# Designing a nanobody against the sheet face of ThiS

The nanobody covers a face of ThiS, a thiamine biosynthesis protein from Polyangiaceae, made of β-strands, their neighbouring loops and the start of the C-terminal tail. No affinity measurements back this discussion: the structures and outcomes are all computed.

Target sequence: MVVIELYGVARLRAGHDHVEVEASSLGEAIQALGARCPALSPHVVEGPRLSPSYLVAVNGRHLTADPDTPLAEGDVVVLLSADAGG

Starting nanobody: QVQLVESGGGLVQAGGSLKVSCAASGRSLSNYAVAWFRQAPGKEREFVSGIDRKGDPDYADSVKGRFTISRDNTKNTVSLQMDSLKPEDTAVYYCAAFLVVLPGGRPKLESSYWGQGTQVTVSS

Folding the sequences together gives this model.
């Protein structure tokens, strides 16, 4: 399982502080996030892709928006937003 | 409390180079992940490049091979060297700093800060 931590507009739209999904890549995690939380589409996610206004920090470190980024069991994905106002 | 100020924007011909810098005051950037975003007129703000606290970089596909991000913790700055500039790179460039902490080993976003932006214009 991968944990996706949500903040700001994404947290408010999703209604959750975090979501756990099965995924082996960022794109799979984002697609699963959108399926679990439909209110995040299309502003935050669309299919396997983050909106261009978003990126993640994987395990509190790796900054990326690349959907091909590999993920492993137990990884934590922190969703970061360019969107200041919502 | 961190204040970020971007500098180095300007007008440059296509094919040229420009370096934008993000200087912080209030706190050291050494524990922050820093990213550059850009916003062209009529478009959403988009990720350009980021650098984690250990100095490992990442780039959007549209700028890979042309842009280089670096950090200098002694000057408390993060810079983006932009080479082979194209008119499509015309935008306001913003830096952002993200403090991701690990309370009990679990990463969380604690704070984020944004600069006011610097204009980059690439003429054909």
């Amino acid at each position: 399982m991968v944990v996706i931590e949500l903040y700001g507009v994404a947290r408010l739209r999703a209604g959750h502080d975090h979501v756990e999904v099965e995924a082996s890549s960022l794109g799979e995690a984002i697609q699963a996030l959108g399926a679990r939380c439909p209110a995040l589409s299309p502003h935050v996610v669309e299919g396997p892709r983050l909106s261009p206004s978003y990126l993640v920090a994987v395990n509190g470190r790796h900054l990326t928006a690349d959907p091909d980024t590999p993920l492993a069991e137990g990884d934590v994905v922190v969703l970061l937003s360019a969107d200041a106002g919502g | 409390q961190v204040q970020l100020v971007e500098s180095g924007g300007g007008l440059v011909q296509a094919g040229g180079s420009l370096k934008v810098s993000c200087a912080a005051s209030g706190r050291s950037l050494s524990n922050y992940a820093v990213a550059w975003f850009r916003q062209a007129p009529g478009k959403e703000r988009e990720f350009v490049s980021g650098i984690d606290r250990k100095g490992d970089p990442d780039y959007a596909d549209s700028v890979k091979g042309r842009f280089t991000i670096s950090r200098d913790n002694t000057k408390n700055t993060v810079s983006l060297q932009m080479d082979s500039l194209k008119p499509e790179d015309t935008a306001v460039y913003y830096c952002a700093a993200f403090l991701v902490v690990l309370p009990g080993g679990r990463p969380k976003l604690e704070s984020s800060y944004w600069g006011q932006g610097t204009q980059v214009t690439v003429s054909s």

Numbering runs sequentially along each chain, without an antibody scheme. Initially, the binder's framework rests on target P52, S53, L55 and A82, its CDR2 faces R61 and L63, and its CDR3 stretches across E5, Y7, G60 and L80. Each variant is built on and compared with the current lead, the best design so far.

## The loops around target G60 and L63

D58→A shortens a CDR2 aspartate that lies against target L63 and T64. Predicted binding is much stronger, and this variant becomes the current lead. The alanine keeps the L63 contact, and binder D52 now reaches that leucine too. A methyl group probably suits this greasy spot better than a carboxylate, which is costly to strip of water.

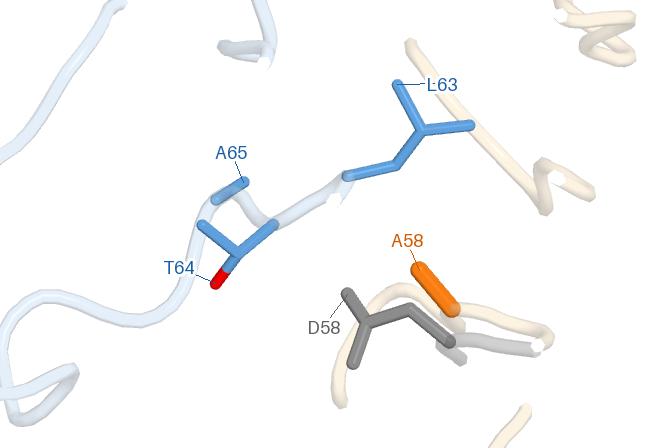
D58→A beside target L63, T64 and A65, with the old side chain gray, the new one orange and target residues blue. Dashes in these pictures mark polar contacts in a single prediction; a bond that most other predictions lack is treated as absent in the text.

P107→W replaces a CDR3 proline resting on target N59, G60 and V76. Predicted affinity is about the same, so proline stays. Tryptophan keeps those contacts and hydrogen-bonds to the N59 backbone, while binder R106 settles against target E5 and V76. The gains may be offset by losing proline's rigidity.

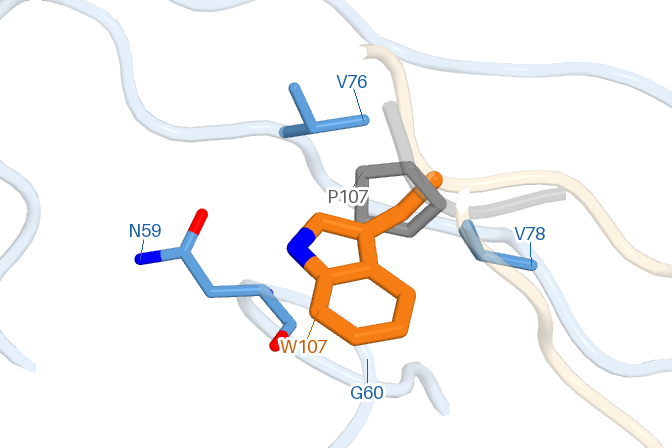
P107→W with target N59, G60, V76 and V78.

D52→E lengthens a binder aspartate that sits against target R61 and L63 and forms a salt bridge with R61. Predicted affinity falls. Glutamate still contacts both residues, but the salt bridge disappears, as does a hydrogen bond from binder R53 to the target G60 backbone. The charge apparently needs to sit at the right distance.

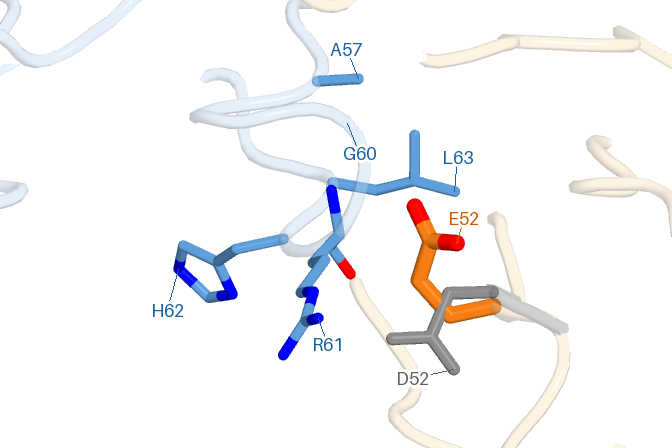
D52→E near target G60, R61 and L63.

D52→L swaps the same salt-bridging aspartate for a nonpolar side chain of similar shape. The result is weaker predicted binding. Leucine lies against target R61 and L63, but it cannot pair with the arginine, and binder R53 again loses its bond. Packing alone seems an inadequate substitute.

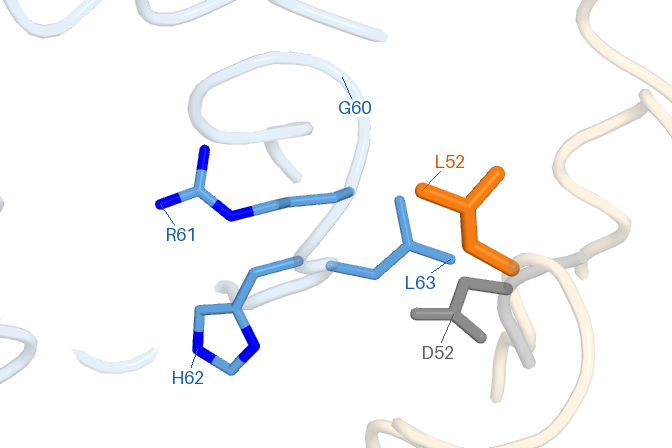
D52→L near target G60, R61 and L63.

## CDR3 across the target's strands

F98→V removes the binder's aromatic ring from target L80. Predicted affinity falls sharply, and the variant has no reliably modelled binding position. Valine is probably too short to cover the leucine, which suggests that the ring is a hydrophobic anchor.

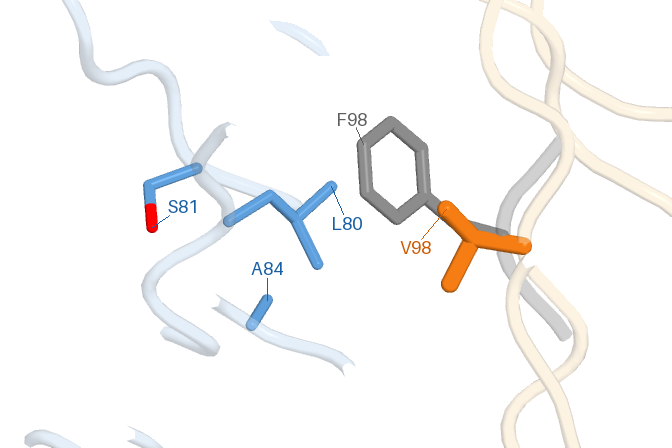
F98→V laid onto the earlier design's pose, with target L80, S81 and A84.

K108→R alters a binder lysine that forms a salt bridge with target E5 in the current lead. Predicted binding is essentially unchanged, and lysine is retained. Arginine only grazes target Y7 and V78 and does not make the bridge, so that particular ion pair appears dispensable.

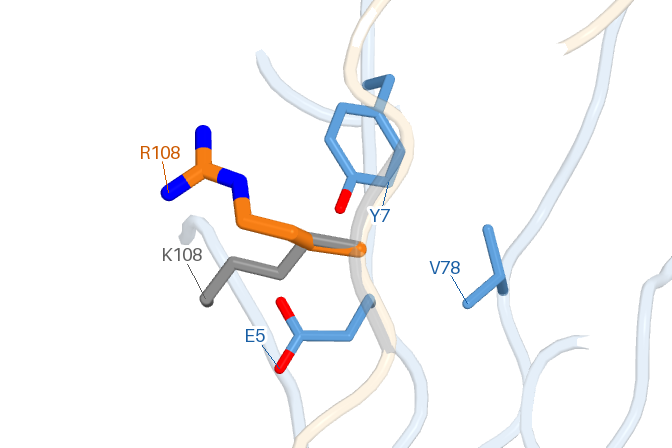
K108→R with target E5, Y7 and V78.

## CDR2 beside target R61 and L63

G50→S adds a small side chain where the binder's glycine just brushes target L63. Predicted affinity holds steady, and the change is not kept. The nanobody adopts a different pose, with serine faintly touching target L80, so this does not show that serine fits the original arrangement.

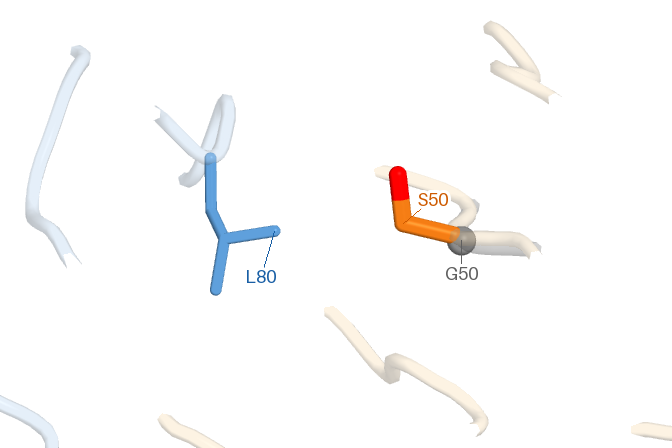
G50→S near target L80, with the old binder laid onto the new pose.

D52→S shrinks and neutralizes the binder's partner for target R61. Predicted binding is weaker. Serine scarcely reaches R61 or L63, and the bond from binder R53 to target G60 is gone. Losing both charge and packing is the likely cost.

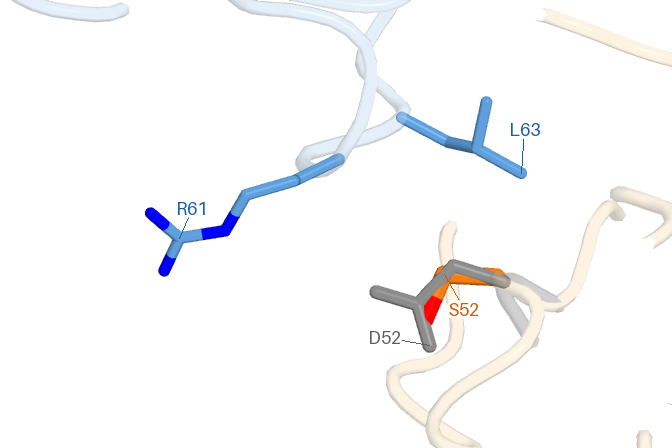
D52→S with target R61 and L63.

D52→N keeps the shape of the aspartate facing target R61 and L63 but removes its charge. Predicted affinity falls. The pose shifts, and asparagine contacts L63 and hydrogen-bonds to the R61 backbone, while binder R53 lets go of target G60. A neutral hydrogen bond does not seem to replace the ion pair.

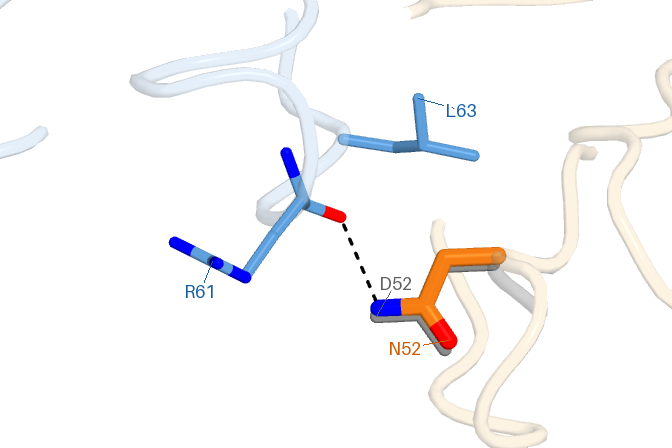
D52→N with target R61 and L63.

I51→K puts a positive charge at a binder position that only skims target L63. Here predicted binding is weaker. Lysine is equally marginal at the interface, but binder R53 loses its G60 bond and sits near the like-charged target R61. The effect is probably indirect, through rearrangement of CDR2.

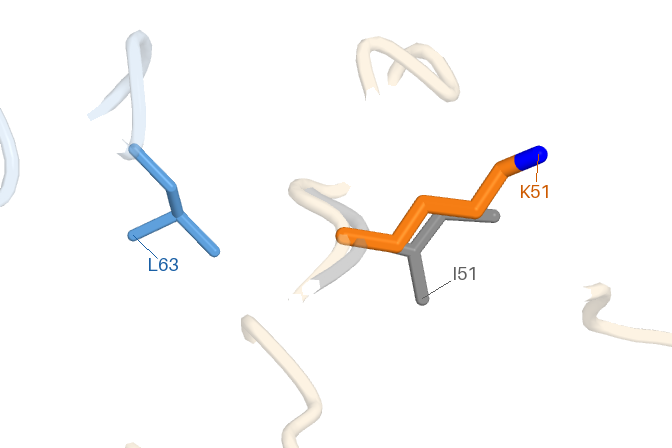
I51→K beside target L63.

D52→Q trades the aspartate paired with target R61 for a longer, neutral amide. Predicted affinity falls. Glutamine contacts R61 and L63 and hydrogen-bonds to the target G60 backbone, which binder R53 no longer does. Taken together, the substitutions here suggest that both aspartate's charge and its short reach matter.

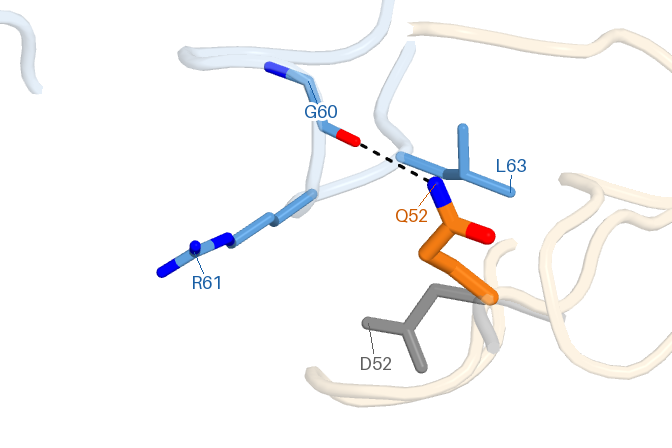
D52→Q with target G60, R61 and L63.

## The flanks of CDR2 and CDR3

S112→G strips the side chain from a CDR3 serine with no persistent target contact. The variant has weaker predicted binding. Glycine makes only a glancing contact with target G85, so the contacts do not explain the drop, though a floppier loop might.

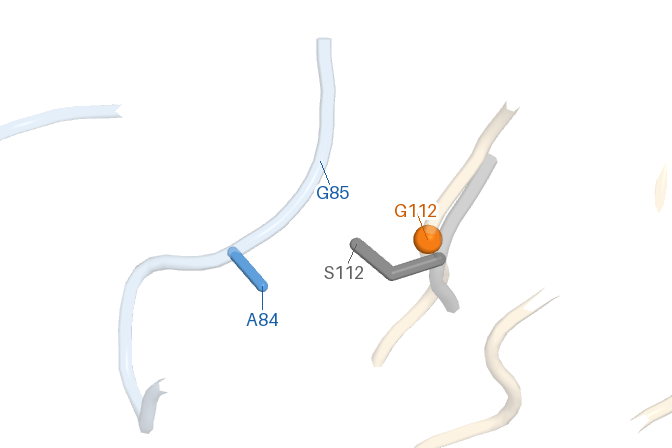
S112→G near target A84 and G85.

I51→Y puts an aromatic ring in place of the binder isoleucine at the fringe of target L63. Predicted affinity falls. Tyrosine hardly touches L63 either, and a new hydrogen bond between binder E44 and target S53 does not compensate. The contacts give no clear cause, but the ring may fit poorly within the nanobody.

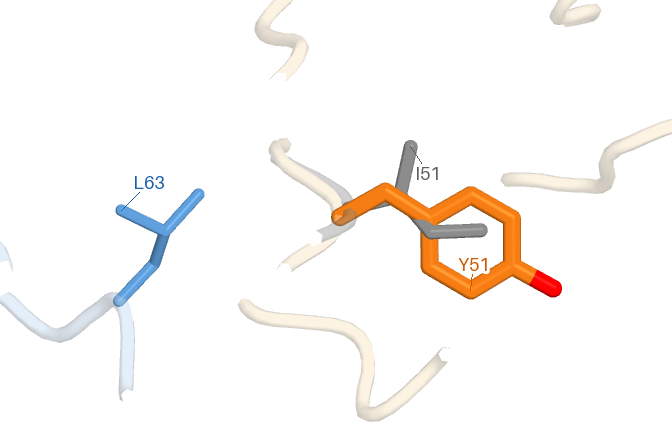
I51→Y beside target L63.

L109→G removes a binder side chain that nestles against target Y7 and L80, from a residue that also makes a backbone hydrogen bond to Y7. Predicted binding is far weaker, with no convincing docked arrangement. Glycine could still make that bond in principle, so lost hydrophobic packing and added flexibility are the likelier causes.

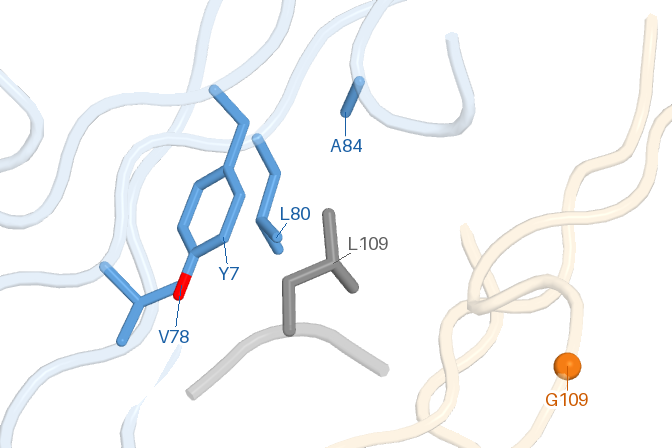
L109→G laid onto the earlier design's pose, with target Y7, V78, L80 and A84.

G50→K introduces a long, charged side chain where the binder's glycine lightly touches target L63. Predicted affinity falls steeply, and no dependable pose emerges. Since serine is tolerated, albeit in another pose, the likely problem is lysine's bulk or its charge near target L55 and L63.

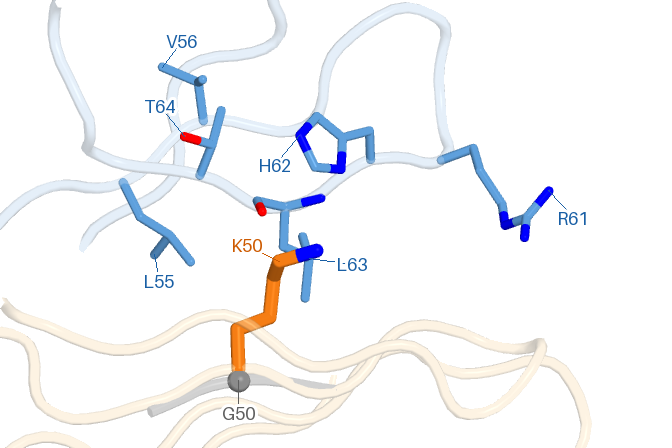
G50→K laid onto the earlier design's pose, near target L55, R61 and L63.

I51→T makes the binder residue skimming target L63 smaller and more polar. Predicted binding is about level, and isoleucine stays. Threonine still grazes L63, although binder D52 loses its L63 contact and R53 its bond to target G60. That bond therefore seems nonessential by itself. Threonine shares isoleucine's β-branching, which may explain why it fares better than lysine or tyrosine.

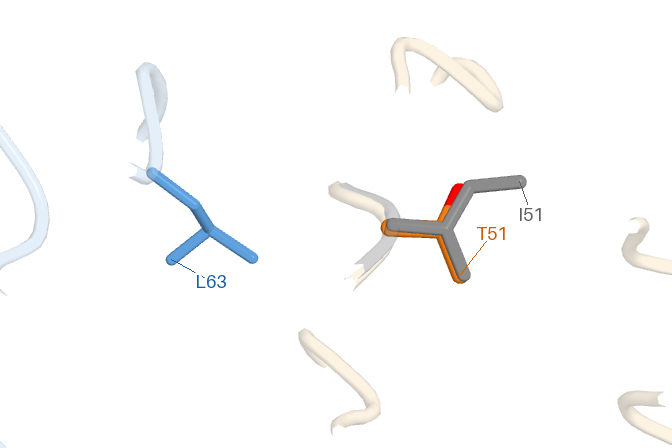
I51→T beside target L63.

## CDR3 between target G60 and the tail

V100→I adds a carbon to a binder valine lying on target G60. Predicted affinity rises, making this the current lead. Isoleucine rests on the same glycine with no new partner evident, but it may fill the space over that exposed backbone more completely.

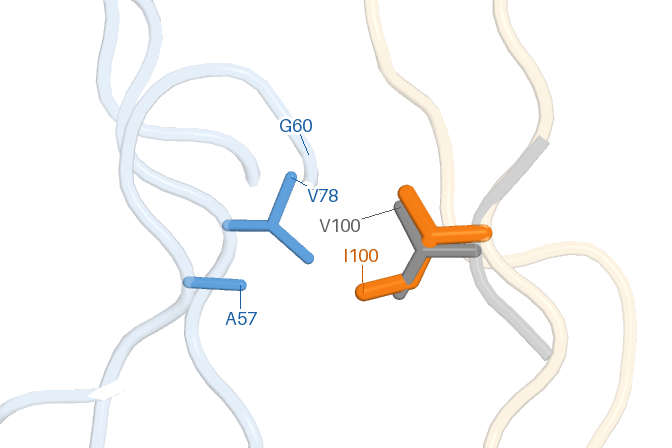
V100→I with target A57, G60 and V78.

S112→K lengthens a binder serine that, in the current lead, just grazes target A84. Predicted binding is stronger, and the change is carried forward. Lysine hydrogen-bonds to the backbone of target S81 and D83 and to the S81 side chain. Its reach probably lets the amino group engage oxygens that serine and glycine cannot.

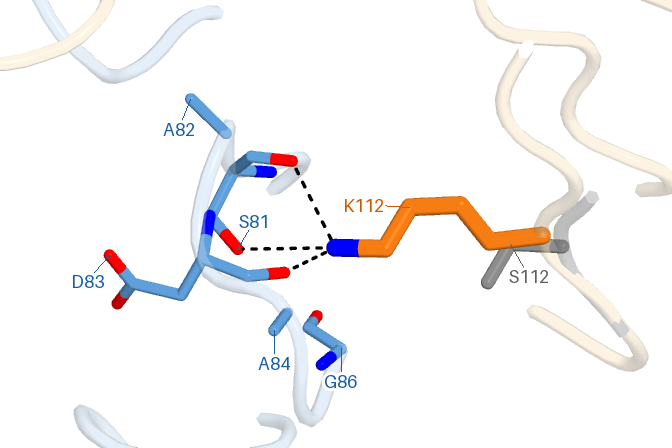
S112→K with target S81, A82, D83, A84 and G86.

I100→V restores the binder's original valine with K112 present, at a point where isoleucine contacts both target G60 and L80. Predicted affinity falls, so isoleucine is kept. Valine touches G60 but loses L80, supporting the idea that the extra carbon improves hydrophobic packing.

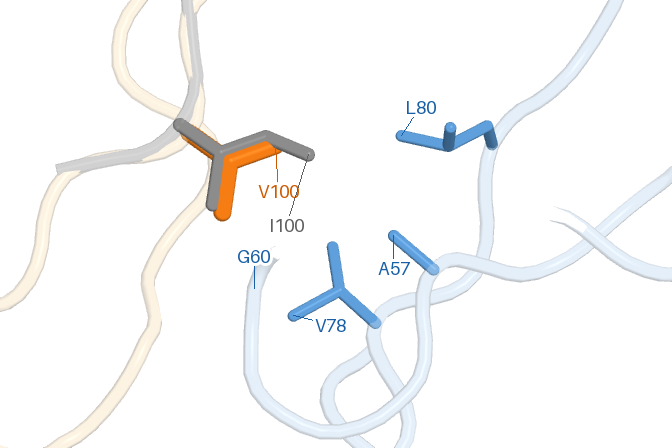
I100→V with target A57, G60, V78 and L80.

## What this surface wants

The best design overall carries D58→A, V100→I and S112→K. Its predicted binding is much stronger than that of the starting nanobody, and its interface is modelled with confidence.

Final sequence: QVQLVESGGGLVQAGGSLKVSCAASGRSLSNYAVAWFRQAPGKEREFVSGIDRKGDPAYADSVKGRFTISRDNTKNTVSLQMDSLKPEDTAVYYCAAFLIVLPGGRPKLESKYWGQGTQVTVSS

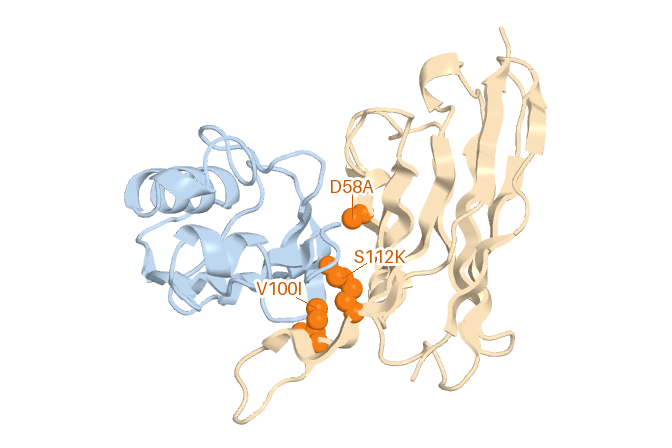
The final complex, with the target pale blue, the binder pale orange and side chains that differ from the start shown as orange spheres.

The predictions favor substantial hydrophobic side chains around target L80 and Y7, supplied by binder F98, I100 and L109. They also favor a small nonpolar residue at binder position 58 against target L63, and a long hydrogen-bond donor at 112 for the target's tail. Binder F37, R45, F47 and W114 hold the patch around target P52, S53, L55 and A82 in both the starting and final models, though none is tested.

Beside target R61, aspartate at binder position 52 beats every replacement tried, although the final model shows it packing there without the salt bridge. Binder positions 107 and 108 accept the replacements tried without benefit.

In the binder, the predictions argue against shrinking 98, 100 or 109, and against aspartate at 58, glycine at 112, lysine at 50, or lysine or tyrosine at 51.